# Redesigning a minibinder against an arabinanase domain protein

The target was an extracellular endo-alpha-(1->5)-L-arabinanase C-terminal domain-containing protein from Flavobacteriaceae.

Target sequence: MKKFTFVCIFLGFASQAFAQLDEKQLAGSWNYIVETEQGPMTGILNFVSTEDGLSGKVTSDDGQSWVMDALEIIENNSLNFVITPQGETFKTNLIFKGKTFTGTSGPSYAPYKVSGVKARIIK

Starting minibinder: SLEMMERFMADFDEVMEEDGLTEEDLGGADLDDEGAVLAIMYSLLKEYRPEIGERMKAAMKAANQ

All structures and outcomes here were predicted computationally, and none was checked by experiment.

## 1. S43E

S43, in the binder's second helix, hydrogen-bonded to target N31. The S43E mutant was predicted to bind less tightly than the starting design, which remained the current lead. No reliable pose emerged; glutamate may have been too long for the site.

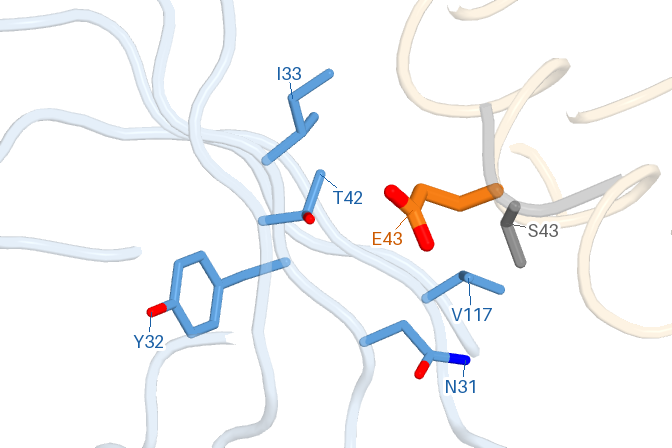
S43E near target N31 and V117, with the old side chain gray, the new one orange and target residues blue. These views use one predicted model apiece and draw its polar contacts as dashes; the description keeps to bonds found in a majority of the models.

## 2. M4I, L26Y and G28E

M4 in helix 1 and L26 in the following loop had no stable target contacts, while G28 grazed target K97. In this mutant, predicted binding was far stronger, and it became the current lead. The binder shifted, placing Y26 against target V117 and letting E47 hydrogen-bond to target N31. The aromatic ring plausibly added useful packing, although no change was tested alone.

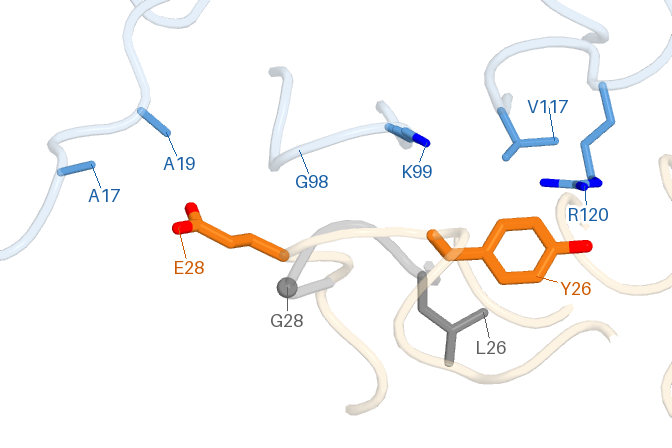
L26Y and G28E with target G98, V117 and R120.

## 3. E28S and E47Q

E28 brushed target K97 and G98, while E47 in helix 2 hydrogen-bonded to target N31 and the backbone of R120 and I121. The prediction for this pair was unfavorable. In a shifted pose, S28 had no stable contact and Q47 only rested against target I122. Losing E47's hydrogen bonds was a likely cost.

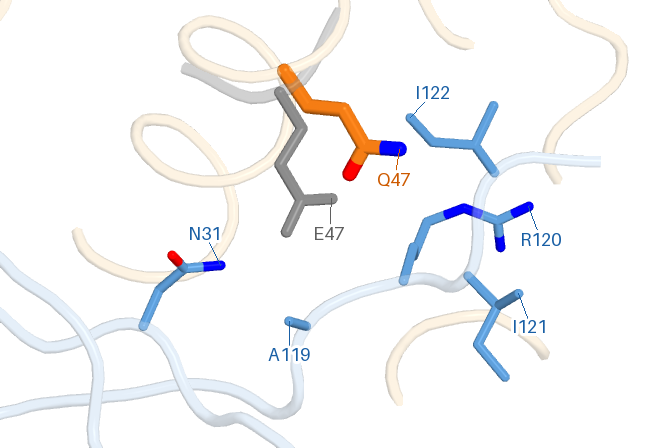
E47Q with target N31 and A119 through I122.

## 4. Y42L

Y42 in helix 2 lay against target I33 and T42. The predicted effect of Y42L was roughly neutral, and it was not kept. Leucine retained only the I33 contact, but a shift brought binder M60 onto I33 too, perhaps compensating for the missing ring.

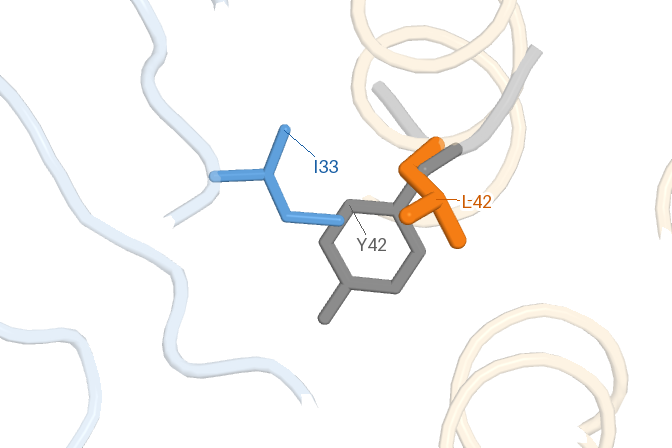
Y42L beside target I33, with the old binder overlaid on the new pose.

## 5. Y26D, L38K and A39Y

Y26 touched target V117; in helix 2, L38 met target I33 and A39 sat against target S115 and G116. The mutant was predicted to bind far less tightly than the current lead. It had no dependable pose. Tyrosine may have crowded the target strand, though two hydrophobic contacts had also been exchanged for charges.

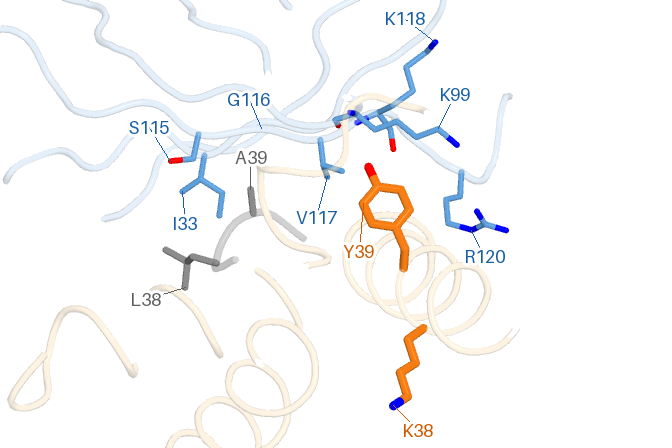
A39Y and L38K overlaid on the earlier pose, near target I33, S115 and G116.

## 6. A29L

Loop residue A29 rested on target T100. With leucine, modelled binding was about as strong as in the current lead, which was retained. L29 met target F10 instead, apparently trading one contact for another.

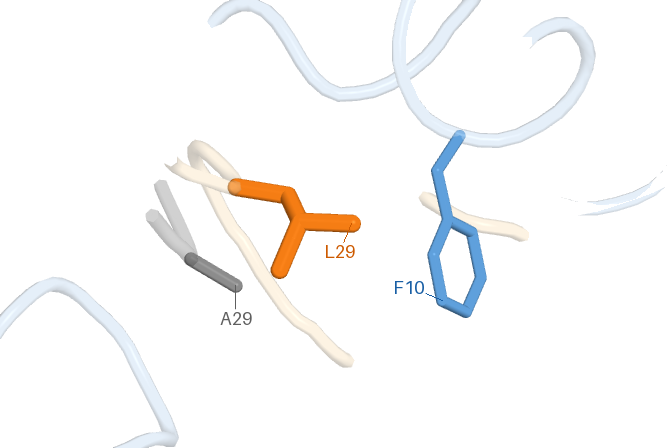
A29L beside target F10, with the old binder overlaid on the new pose.

## 7. A36E and N64A

A36 in helix 2 touched target T100, and N64 in helix 3 hydrogen-bonded to the backbone of target T36. The computed verdict was favorable, making this mutant the current lead. E36 formed a salt bridge with target K97, hydrogen-bonded to T100 and lay against T102. A carboxylate suits such a patch of lysine and threonines, and probably outweighed the bond lost at position 64.

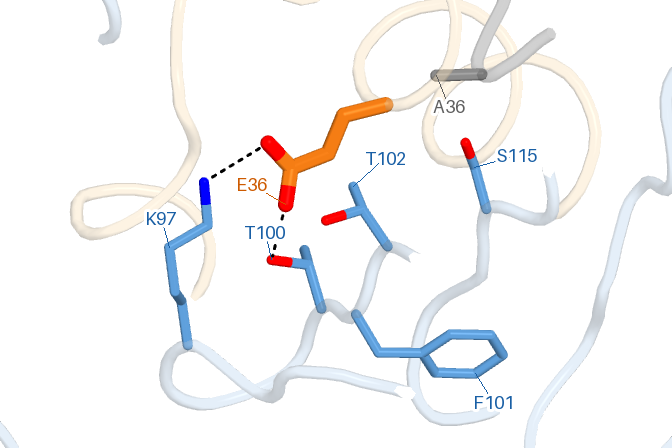
A36E with target K97, T100 and T102.

## 8. V37P and E47Y

V37 in helix 2 had no lasting target contact, whereas E47 bonded to target N31 and the backbone of R120 and I121. The predicted effect was strongly detrimental. The binder moved, P37 met target F6 and F10, and Y47 merely skimmed target I121 and I122. Proline may have distorted the helix, compounding the loss of the glutamate's bonds.

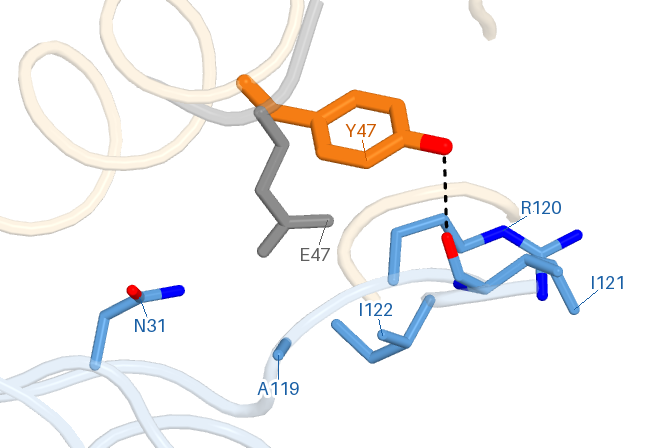
E47Y with target N31, R120 and I121.

## 9. E28W and A39S

E28 lay against target K97 and hydrogen-bonded to the backbone of G98; A39 sat on target S115 and G116. The complex was predicted to be far weaker than with the current lead. Both new residues made only glancing contact, and the shifted pose cost binder E36 its salt bridge and hydrogen bond. Either the bulky tryptophan or the polar serine could have unseated the binder.

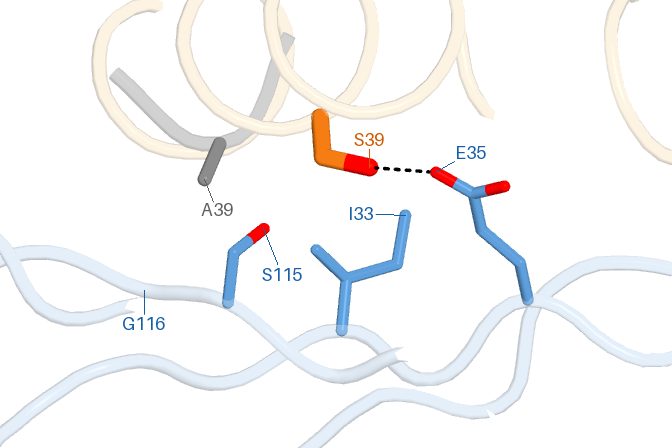
A39S with target I33, E35, S115 and G116.

## 10. E28S, Y42L and K61A

E28 engaged target K97 and G98, Y42 covered target I33 and T42, and K61 in helix 3 grazed target Q38 through P40. In this mutant, predicted binding was far weaker. S28 met target A14 instead, L42 kept only I33, and binder S43 lost its hydrogen bond to target N31. Since Y42L was tolerated earlier and A61 grazed the same residues as lysine, E28S or the combination seemed the likeliest cause.

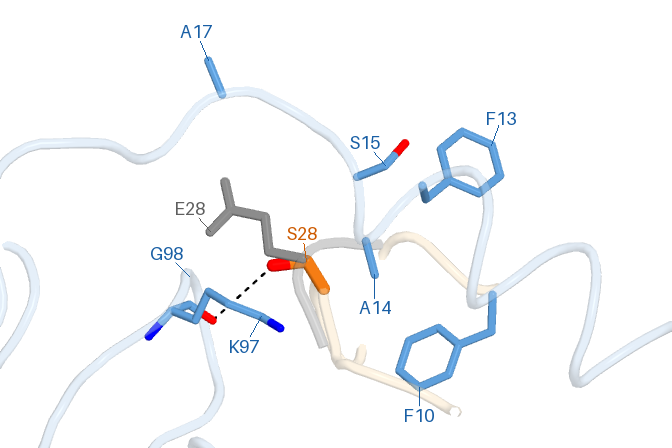
E28S with target A14, K97 and G98.

## 11. E28S and E47Q

This pair returned in a lead now carrying A36E and N64A, where E28 bonded to target G98 and E47 to target N31, R120 and I121. The prediction was again unfavorable. S28 only brushed target K97, and Q47 kept just one of those bonds, to R120. Both changes removed a negative charge and hydrogen bonding, so either could have been responsible.

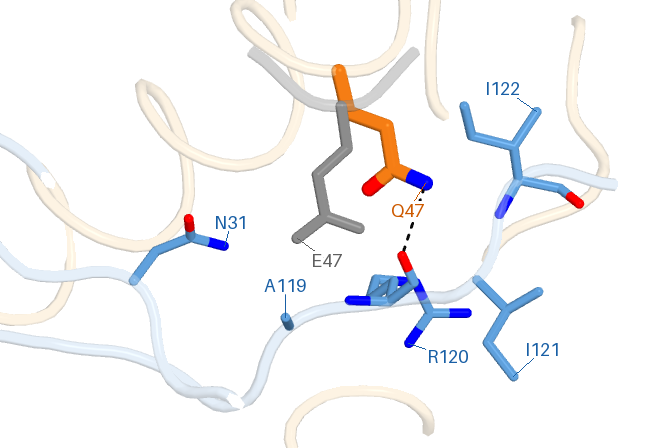
E47Q with target N31, R120, I121 and I122.

## 12. D33S and Q65A

Loop residue D33 formed a salt bridge with target K113, and the terminal Q65 grazed target Q38. The computed effect on binding was detrimental. S33 scarcely reached target T102, and A65 had no stable partner. The lost charge pair was the likelier cause.

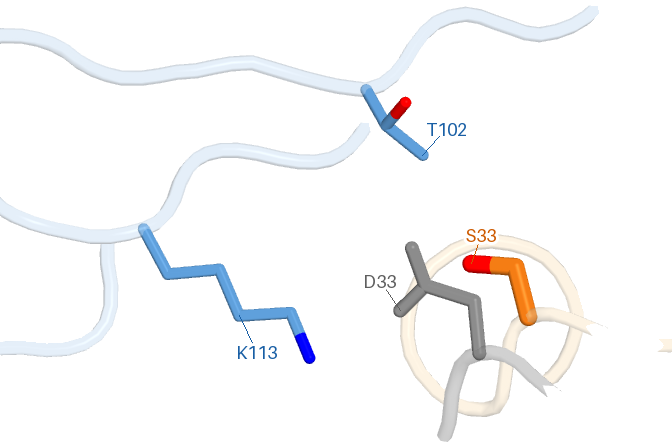
D33S with target T102 and K113.

## 13. E47N

E47 linked target N31 with the backbone of R120 and I121. The E47N mutant was predicted to bind far less tightly than the current lead. The pose shifted, leaving N47 with only faint contacts. This single change suggested that a shorter, neutral side chain could not span the site.

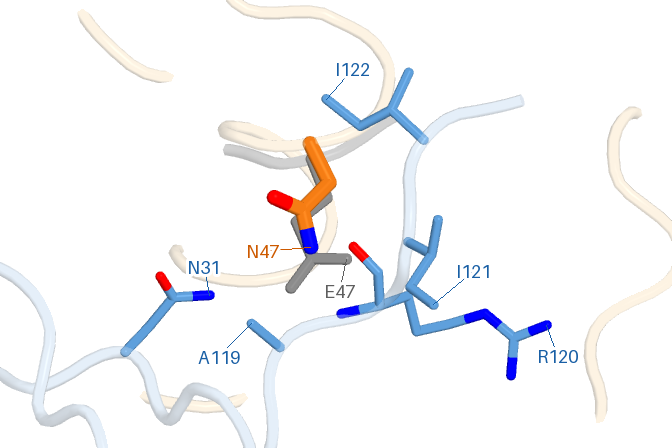
E47N with target N31 and A119 through I122.

## 14. K57E and K61R

In helix 3, K57 hydrogen-bonded to target T42, and K61 skimmed target Q38 through P40. Modelled binding in the mutant was far weaker. No trustworthy pose was found, but reversing the charge at 57 seemed more disruptive than conserving it at 61.

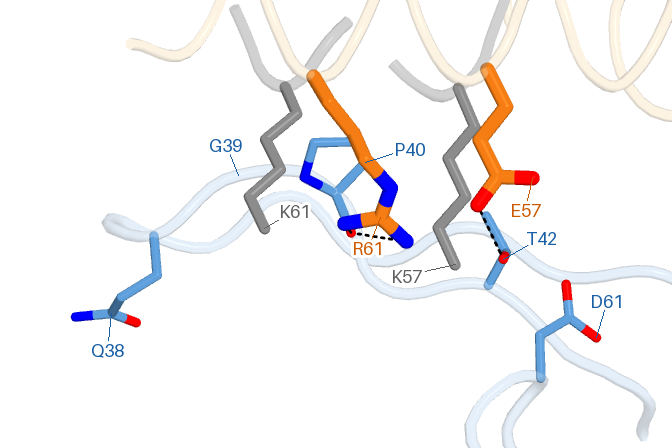
K57E and K61R with target Q38, P40, T42 and D61.

## 15. G27A

Loop residue G27 lightly touched target S15. The prediction for G27A was favorable, and the mutant became the current lead. A27 made no stable contact that would explain this, although binder L44 now met target R120. Alanine may have helped by stiffening the loop.

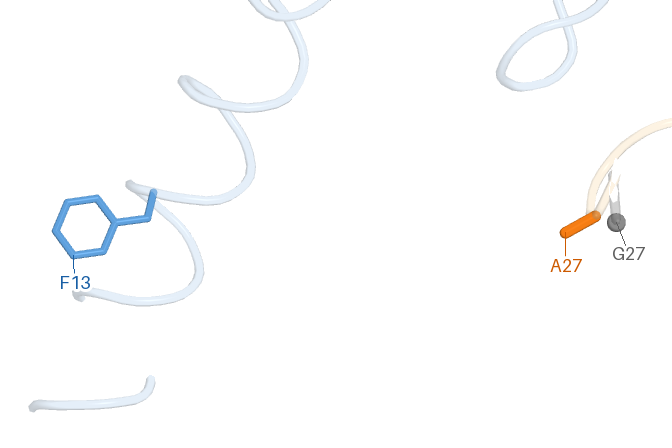
G27A with target F13.

## 16. L38K and M41I

In helix 2, L38 now only grazed target I33, and M41 had no lasting target contact. The predicted effect was favorable, and both changes entered the current lead. K38 formed a salt bridge with target E35, the backbone of binder G35 regained a hydrogen bond to target S115, and I41 stayed out of steady contact. The charge pair was the probable benefit, which suggested that mutant 5 had suffered mainly from its other changes.

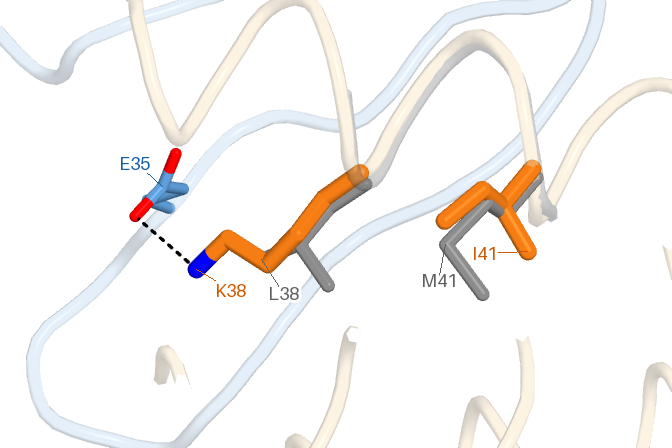
L38K and M41I with target E35.

## 17. A39L and Y42L

A39 fitted against target S115 and G116, and Y42 against target I33 and T42. The mutant was predicted to bind far less tightly than the current lead. It could not be placed reliably. Y42L alone had been neutral in an earlier lead, so crowding at position 39 was the main suspect.

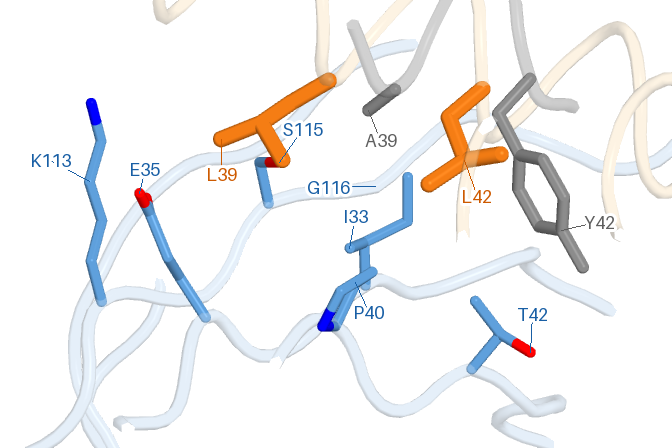
A39L and Y42L with target I33, T42, S115 and G116.

## 18. E47F

E47 hydrogen-bonded to target N31 and the backbone of R120, I121 and I122. With phenylalanine, predicted binding was far weaker. The ring lay against target R120 through I122 but made no hydrogen bonds, implying that packing could not replace them.

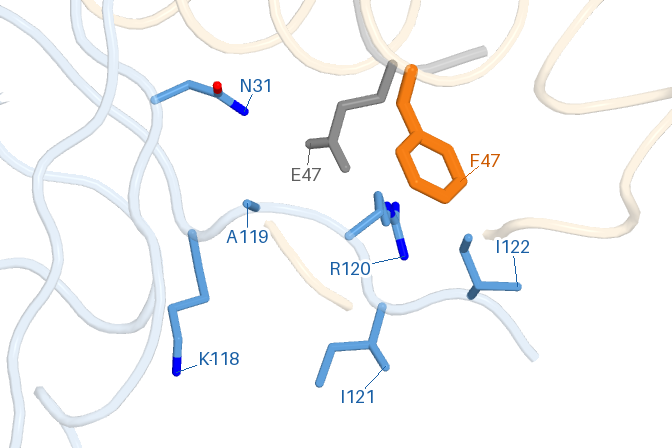
E47F with target N31 and K118 through I122.

## The final design and what the target wants

Mutant 16 was the best overall, carrying M4I, L26Y, G27A, G28E, A36E, L38K, M41I and N64A. Its interface was confidently modelled, and it was predicted to bind far better than the start.

Final sequence: SLEIMERFMADFDEVMEEDGLTEEDYAEADLDDEGEVKAIIYSLLKEYRPEIGERMKAAMKAAAQ

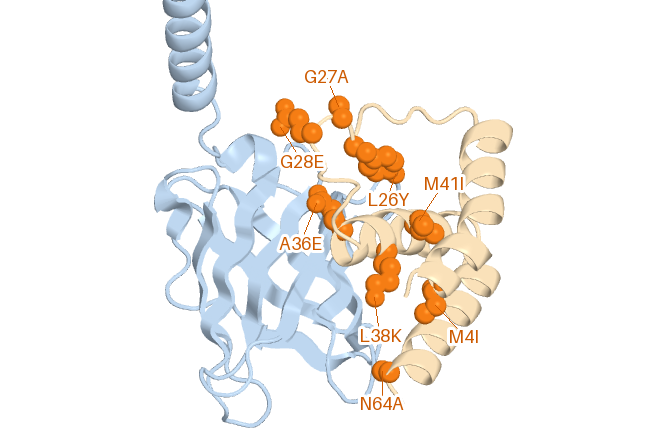
The final complex, with the target pale blue, the binder pale orange and side chains differing from the start as orange spheres.

The predictions favored a binder that laid helix 2 across the target's strands, with I40 on target T100 and V117, a small alanine at 39 and serine at 43 beside target N31. Position 42 covered target I33 with tyrosine, and tolerated leucine as a lone change. The clearest preference was glutamate at 47, bonding to target N31 and the backbone of R120 through I122.

Around this center, the favored designs matched charges: binder D33 with target K113, E36 with target K97, and K38 with target E35. They also kept E28 by target K97 and G98, Y26 by target R120, and K57 on target T42, although the evidence for all these came from combined changes. Alanine was preferred to glycine at 27.

The predictions argued against replacing E47 with an amide or aromatic residue or putting glutamate at 43 and, less directly, against enlarging A39, removing the acids at 28 and 33, reversing the charge at 57, or placing proline in helix 2.